Substitutions in a nanobody directed against a 1,4-dihydroxy-2-naphthoyl-CoA hydrolase

The target is 1,4-dihydroxy-2-naphthoyl-CoA hydrolase from Planctomycetota: MSEPTGNAPFKTQRLVEFHDTDMAGIMHFASFFHYMESAEHEMIRSLGFSVHTEHEGQKLSFPRVSVSCDFHSPARSEDILDIAIRVTKIGTSSVSYDFRFTCEGREVATGAITAVCCSVTPGEPIAAVPLPSDIVEKLKTYAA

The starting nanobody, numbered sequentially along its chain, is: EVQLVESGGGLVQAGGSLRLSCVASGIILEDRMLAWYRQPPGNERDWVATIYKKKTRYADSVKGRFTVSRDNAKNTLYLQMNSLEPEDTATYYCWDDKEQIWGQGTLVTVSS

Predicted starting complex, target first:
């Protein structure tokens, strides 16, 4: 089996809600993306910031430039879904995460998100900016 | 306003026991997935235990020593902590999955 290769991942849990399942009671593929985003928000709040933050007077945002998910086995309504997040890459202006979904040890899905740090100035196009160094240090907590 | 308020923390000697409580207002805890987490000094928040209906799950580090339970009549989540060790020292938080909220935490200090 593979060896651990970094810091421990951020871990959280979500109950699979009925409204997130299809007619067969299987979690709809699109719901995984919402669960990934929700779990990422939990992680960054635990690190002391948010996806819409001000840093030294500059309003920042983290638009997504890529998202993906591979599905390995079904999750059903009322399953407790374990979600693990690792920071897989920290670029100059970008950050990438991977997500592992399990249910009682069974692999359910694996996902990825890449976001870009952008400045937000009213009336102007958003622009990519370097990740603030304190945010980079916080993200390293969960670096793979 | 939805709030979770933890209590029952304190100083205890190794091998001792404590029972933590988490009282909810603004929501009814019955039929919710609820959890306890802890944050050791200078470290990241770690999962401790989860309860949903009659299902309970525990982190390996606390299995056999901690028990999570819920009293629906009192709208309260409990964590019974036995055989406490110094590494159990942390601020303990309760968590409600549906609202995605934390309480303010209660400090547990286990002296050797």
């Amino acid at each position: 089996m593979s060896e651990p290769t970094g810091n421990a991942p951020f871990k959280t849990q979500r109950l699979v809600e009925f409204h997130d399942t299809d007619m067969a009671g299987i979690m709809h593929f699109a719901s995984f993306f919402h669960y990934m985003e929700s779990a990422e928000h939990e992680m960054i709040r635990s690190l002391g910031f948010s996806v819409h933050t001000e840093h030294e007077g500059q309003k920042l945002s983290f638009p997504r430039v890529s998202v993906s998910c591979d599905f390995h086995s079904p999750a059903r309504s009322e399953d407790i879904l374990d979600i693990a997040i690792r920071v897989t890459k920290i670029g100059t202006s970008s950050v990438s995460y991977d997500f592992r979904f399990t249910c009682e040890g069974r692999e359910v899905a694996t996902g990825a998100i890449t976001a870009v740090c952008c400045s937000v100035t009213p009336g102007e196009p958003i622009a990519a900016v370097p990740l603030p160094s304190d945010i980079v240090e916080k993200l390293k907590t969960y670096a793979a | 306003e939805v709030q979770l308020v933890e209590s029952g923390g304190g100083l205890v000697q190794a091998g001792g026991s404590l029972r933590l409580s988490c009282v909810a207002s603004g929501i009814i805890l019955e039929d919710r997935m609820l959890a306890w987490y802890r944050q050791p000094p200078g470290n990241e928040r770690d999962w401790v235990a989860t309860i949903y209906k009659k299902k309970t799950r525990y982190a390996d580090s606390v299995k056999g020593r901690f028990t999570v339970s819920r009293d629906n009549a009192k709208n309260t989540l409990y964590l019974q902590m036995n055989s406490l060790e110094p590494e159990d020292t942390a601020t303990y938080y309760c968590w409600d999955d549906k609202e995605q909220i934390w309480g303010q935490g209660t400090l547990v200090t286990v002296s050797s």

All structures and binding outcomes described here are computed predictions, not measurements.

The R57V/D97N variant is predicted to engage the target less strongly than its parent, the starting nanobody. In the parent, R57 of CDR2 lies against target I80 and forms a salt bridge with D82, while D97 of CDR3 pairs with target R14, near the like-charged E17. The variant cannot be placed reliably on the target. Losing both salt bridges probably contributes, but the two substitutions cannot be separated. The parent is kept.

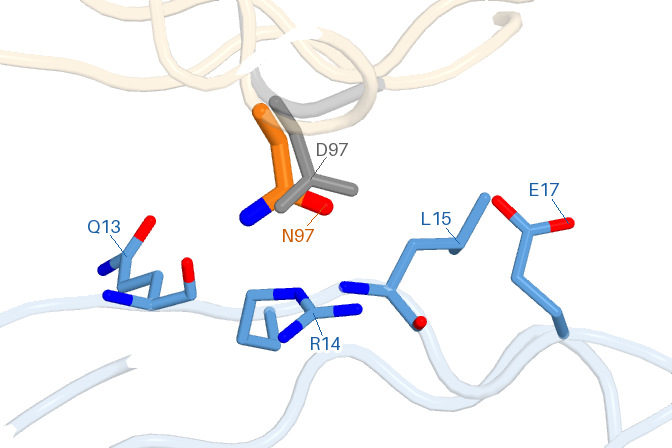
D97N overlaid on the parent's pose near target Q13, R14, L15 and E17, with the old side chain gray, the new one orange and target residues blue. Throughout, dashed lines are the polar contacts of just the one model drawn; the description keeps to bonds found in a majority of the models.

For Y52W, predicted binding worsens. Y52 of CDR2 rests against target L15 and E78 and hydrogen bonds to E78. Tryptophan remains aromatic but is larger and lacks the hydroxyl, which may explain why no dependable binding mode emerges. Y52 is retained.

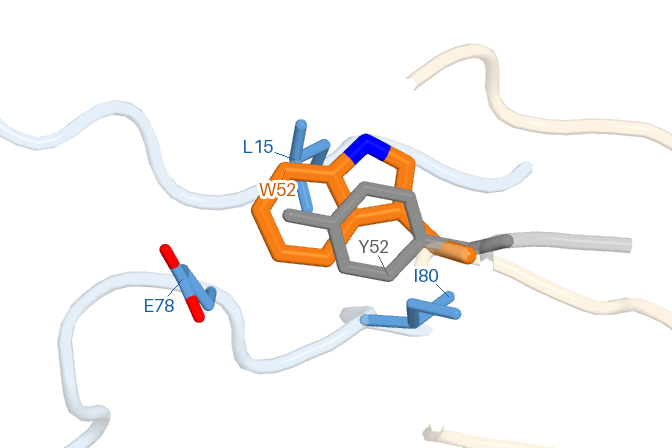
Y52W with target L15, E78 and I80.

With M33E, predicted binding goes down. M33 of CDR1 contacts target Q13, R14, L15 and I80, and the variant's position on the target is uncertain. A carboxylate is probably costly to bury against leucine and isoleucine, even with R14 nearby. The parent stands.

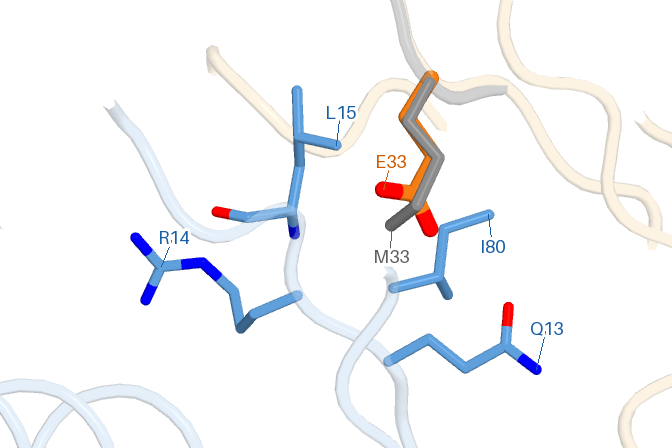
M33E overlaid on the parent's pose near target Q13, R14, L15 and I80.

Carrying Y52I/Q100L, the binder is predicted to be impaired relative to the parent, and it has no well-defined placement. Isoleucine cannot reproduce the hydrogen bond from Y52 to target E78, nor leucine that from Q100 of CDR3 to target S38. Either loss could be responsible, and neither substitution is kept.

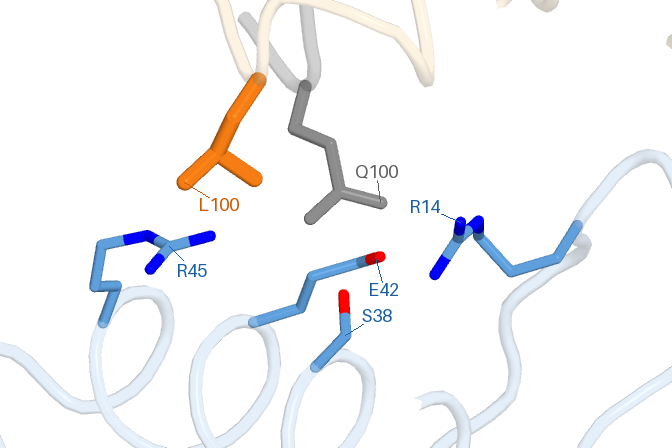
Q100L overlaid on the parent's pose near target R14, S38, E42 and R45.

Introducing M33T gives a decline in predicted binding, with no reliable model of the complex. Threonine is short, polar and branched close to the backbone, so it probably cannot cover target L15 and I80 as methionine does. The parent is unchanged.

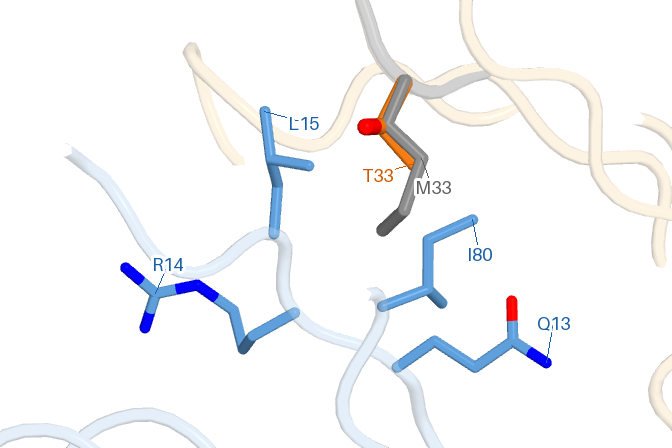
M33T overlaid on the parent's pose near target Q13, R14, L15 and I80.

The Y52I/K53R variant is expected to bind less strongly than the parent. Both original residues engage target E78, Y52 through a hydrogen bond and K53 through a salt bridge, whereas the variant's orientation is unresolved. Arginine preserves the charge, and Y52I appears in both unfavorable pairs, so loss of the tyrosine is a plausible cause, although it is not isolated. Both are discarded.

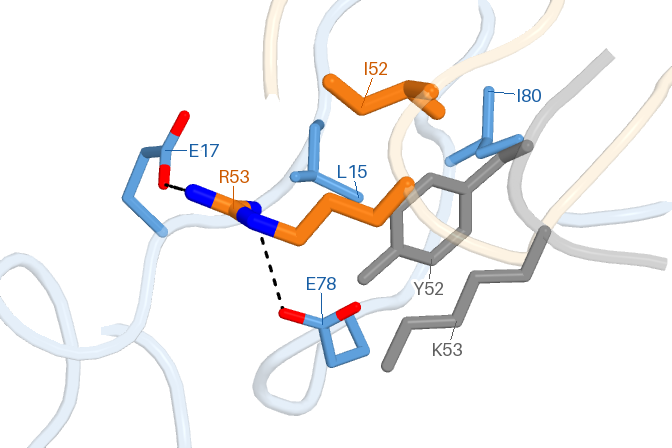
Y52I/K53R with target L15, E17, E78 and I80.

In the case of Y52D, modelled binding worsens and no trustworthy complex is obtained. Aspartate removes the ring that covers target L15 and would bring a negative charge toward E78. With the tryptophan and isoleucine variants, this suggests that the site favors tyrosine's particular combination of ring and hydroxyl. Y52 stays.

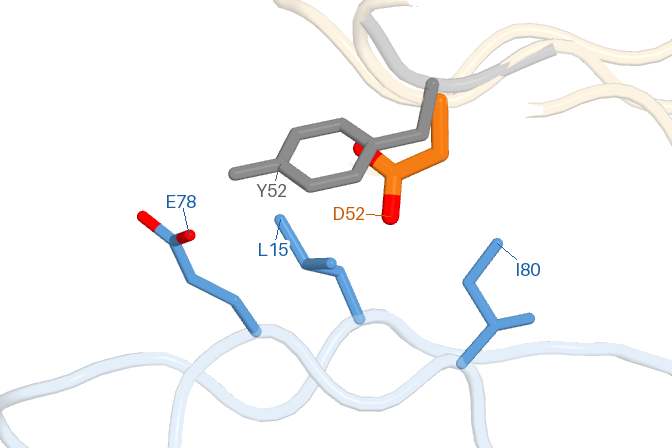
Y52D overlaid on the parent's pose near target L15, E78 and I80.

With M33L, predicted binding goes up. Leucine keeps methionine's contacts with target L15 and I80 and gives up those with Q13 and R14. Elsewhere, binder R57 loses its contact with target I80, and binder W95 its contact with E42. The gain therefore seems to reflect fit more than extent of contact: leucine is nonpolar, unlike glutamate and threonine, and less flexible than methionine. This design becomes the parent.

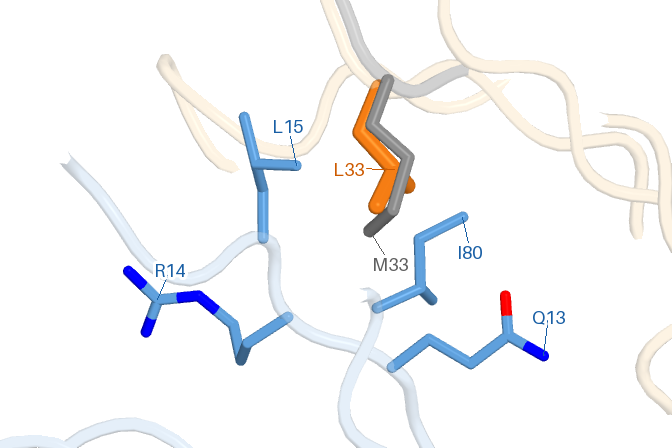
M33L with target Q13, R14, L15 and I80.

Carrying T56I, the binder is essentially unchanged in predicted binding. Neither side chain at this CDR2 position makes a persistent contact with the target. Binder W95 regains its contact with target E42, without evident benefit. The substitution is not carried forward.

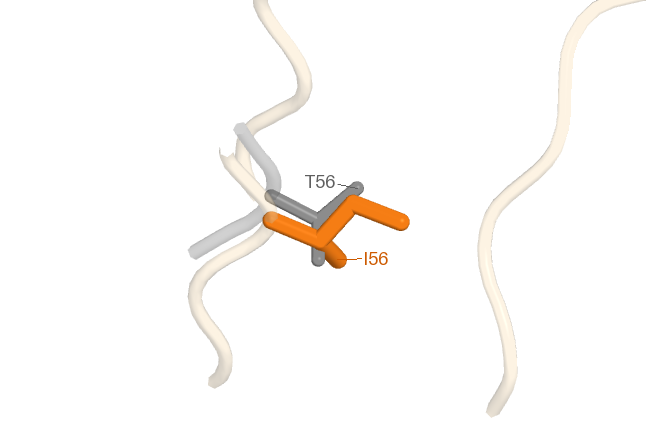
T56I, with no target residue close enough to be drawn.

Introducing T50K gives a large decline in predicted binding. T50 of CDR2 sits against target Q13 and hydrogen bonds to it, while the lysine variant cannot be positioned with any certainty. A long, charged side chain probably does not fit the space that threonine occupies. T50 is retained.

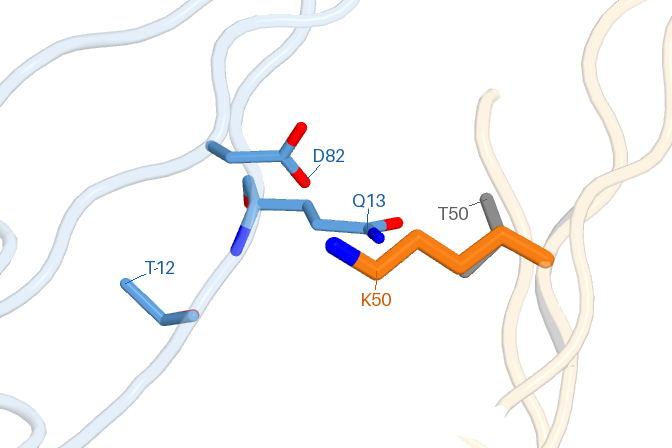
T50K overlaid on the parent's pose near target T12, Q13 and D82.

The K55N/R57N variant is predicted to engage the target far less strongly than the parent, and no reliable arrangement is found. Two positive charges leave CDR2, which faces the acidic target residues E78 and D82. K55 only grazes E78, whereas R57 forms a salt bridge with D82, making the arginine the likelier source of the loss, though this pair cannot establish that. The parent is kept.

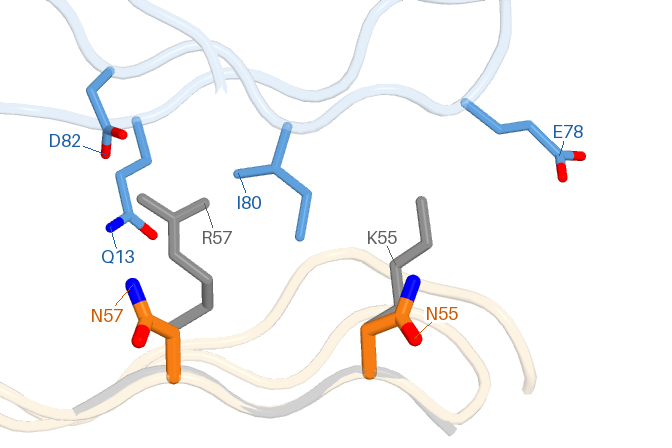
K55N/R57N overlaid on the parent's pose near target Q13, E78, I80 and D82.

For L29V/E30F, predicted binding improves. Neither CDR1 position contacts the target consistently, before or after substitution, although binder R57 recovers its contact with target I80. An indirect effect on loop conformation is possible, but the contacts do not explain the gain or assign it to either substitution. Both pass into the new parent.

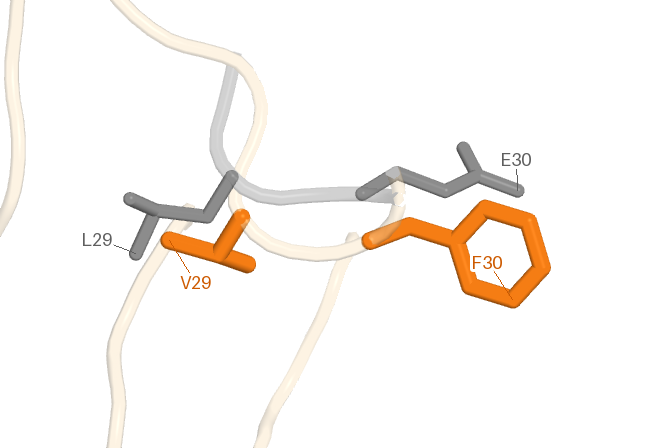
L29V/E30F, with no target residue close enough to be drawn.

With W95V, predicted binding goes down. W95 of CDR3 makes only glancing contact with target T12, Q13 and E42, and valine makes no lasting contact. The larger changes lie elsewhere: binder W47 loses its contact with target Q13, and binder D97 loses both its packing and its salt bridge with R14. New contacts from D97 to target Q13 and from binder K98 to R14 apparently do not compensate. The tryptophan may hold its neighbors in position, and it is retained.

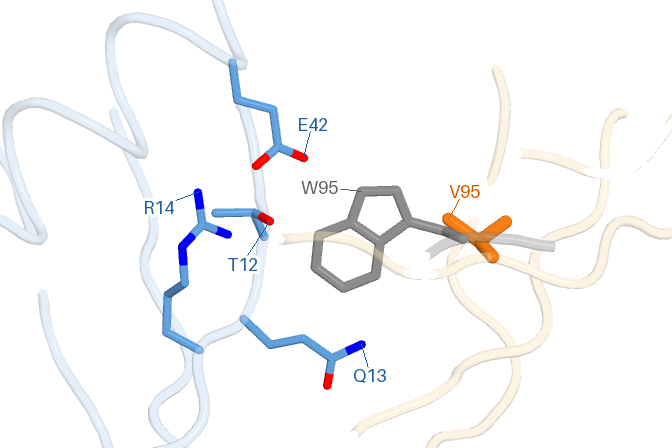
W95V with target T12, Q13, R14 and E42.

Carrying D97E, the binder is improved in predicted binding. Like aspartate, glutamate lies against target R14 and hydrogen bonds to the backbone of L15. It loses the salt bridge with R14, however, and approaches the like-charged target E17. The extra methylene may let the backbone bond form with less strain, but the contacts alone do not account for the improvement. This design becomes the parent.

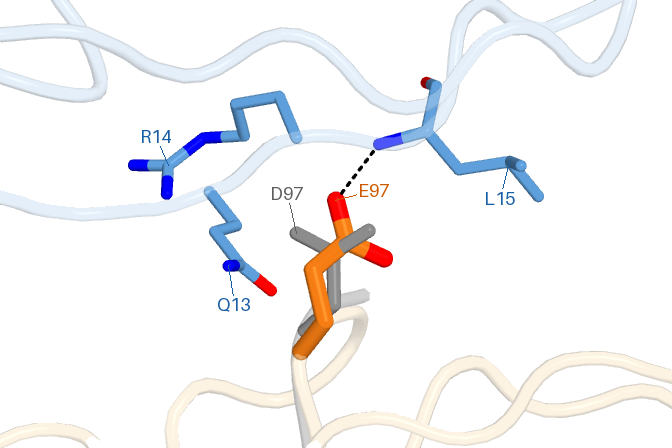
D97E with target Q13, R14 and L15.

Introducing R57G gives a large decline in predicted binding and leaves the binding mode undetermined. In the parent, R57 hydrogen bonds to the backbone of target I80 and forms a salt bridge with D82. Glycine removes the side chain and may also loosen CDR2. This single substitution shows the importance of the position, consistent with the earlier pairs containing R57V and R57N. R57 stays.

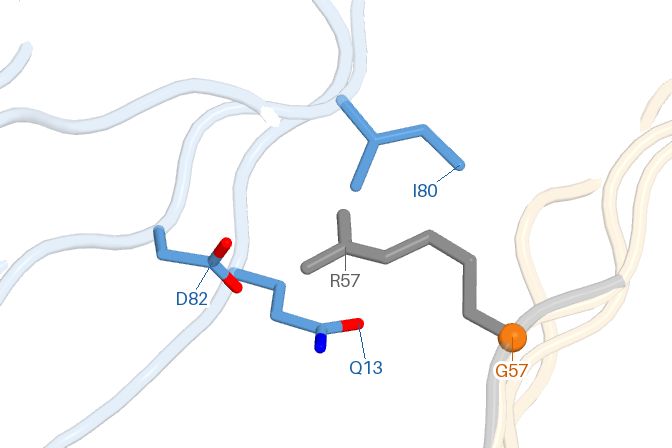
R57G overlaid on the parent's pose near target Q13, I80 and D82.

The L33F variant is expected to bind less strongly than the parent. Phenylalanine keeps the contacts with target L15 and I80 and reaches Q13 and R14, as methionine did. Binder E44 also gains a contact with target T141, and binder R57 a hydrogen bond to Q13. These additions bring no net benefit, perhaps because the ring crowds a site that leucine fills adequately. L33 is retained.

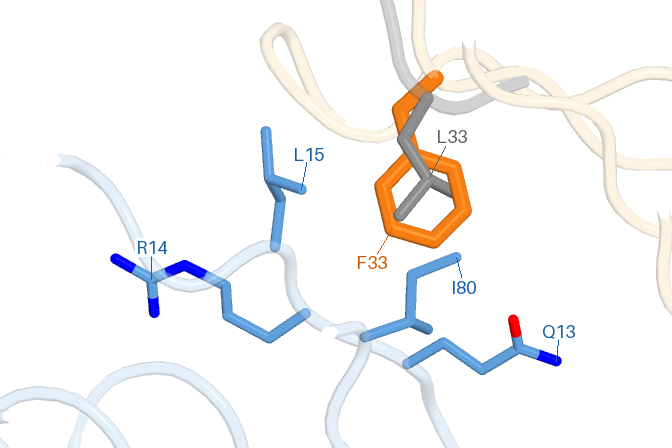
L33F with target Q13, R14, L15 and I80.

For T50N, modelled binding worsens. Asparagine preserves the hydrogen bond to target Q13 but loses threonine's close packing against it, while binder Q100 gains a hydrogen bond to target S38. Taken with T50K, this suggests that the position needs a compact shape as well as a polar group. The parent is kept.

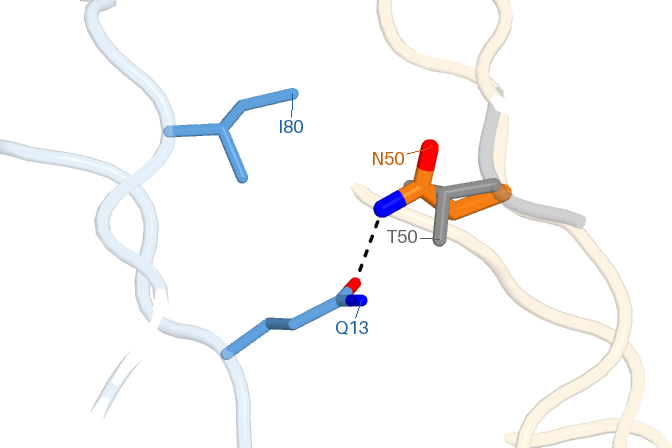
T50N with target Q13 and I80.

The best design overall carries L29V/E30F/M33L/D97E. It is predicted to bind far better than the starting nanobody, with moderate confidence in the modelled interface. Its sequence is: EVQLVESGGGLVQAGGSLRLSCVASGIIVFDRLLAWYRQPPGNERDWVATIYKKKTRYADSVKGRFTVSRDNAKNTLYLQMNSLEPEDTATYYCWDEKEQIWGQGTLVTVSS

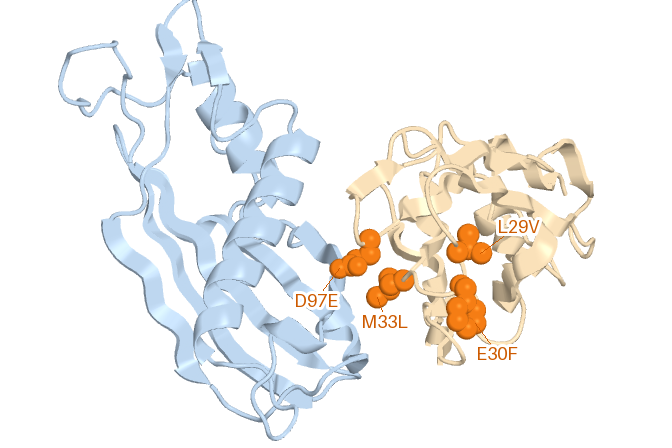
The whole final complex, with the target pale blue, the binder pale orange and the side chains that differ from the start shown as orange spheres.

The predictions favor a binder that covers the nonpolar target residues L15 and I80 and meets the acidic E78 and D82 with hydrogen bond donors and positive charges. Position 33 does best with a medium-sized aliphatic side chain, leucine. CDR2 supplies most of the polar contacts: Y52 covers L15 and bonds to E78, K53 pairs with E78, K55 bonds to its backbone, and R57 engages both D82 and the backbone of I80. Target Q13 is met by the compact T50 and the framework residue W47. In CDR3, glutamate is preferred to aspartate at 97, against target R14 and the L15 backbone, while Q100 rests against target E42 and the bulky W95 appears to support its neighbors. V29 and F30 are favored as a pair, for reasons that remain unclear.

The predictions disfavor replacing Y52 or R57, placing an acidic, small polar or aromatic residue at 33, lengthening the side chain at 50 and shrinking W95. Added contacts are not by themselves a sign of stronger predicted binding to this target.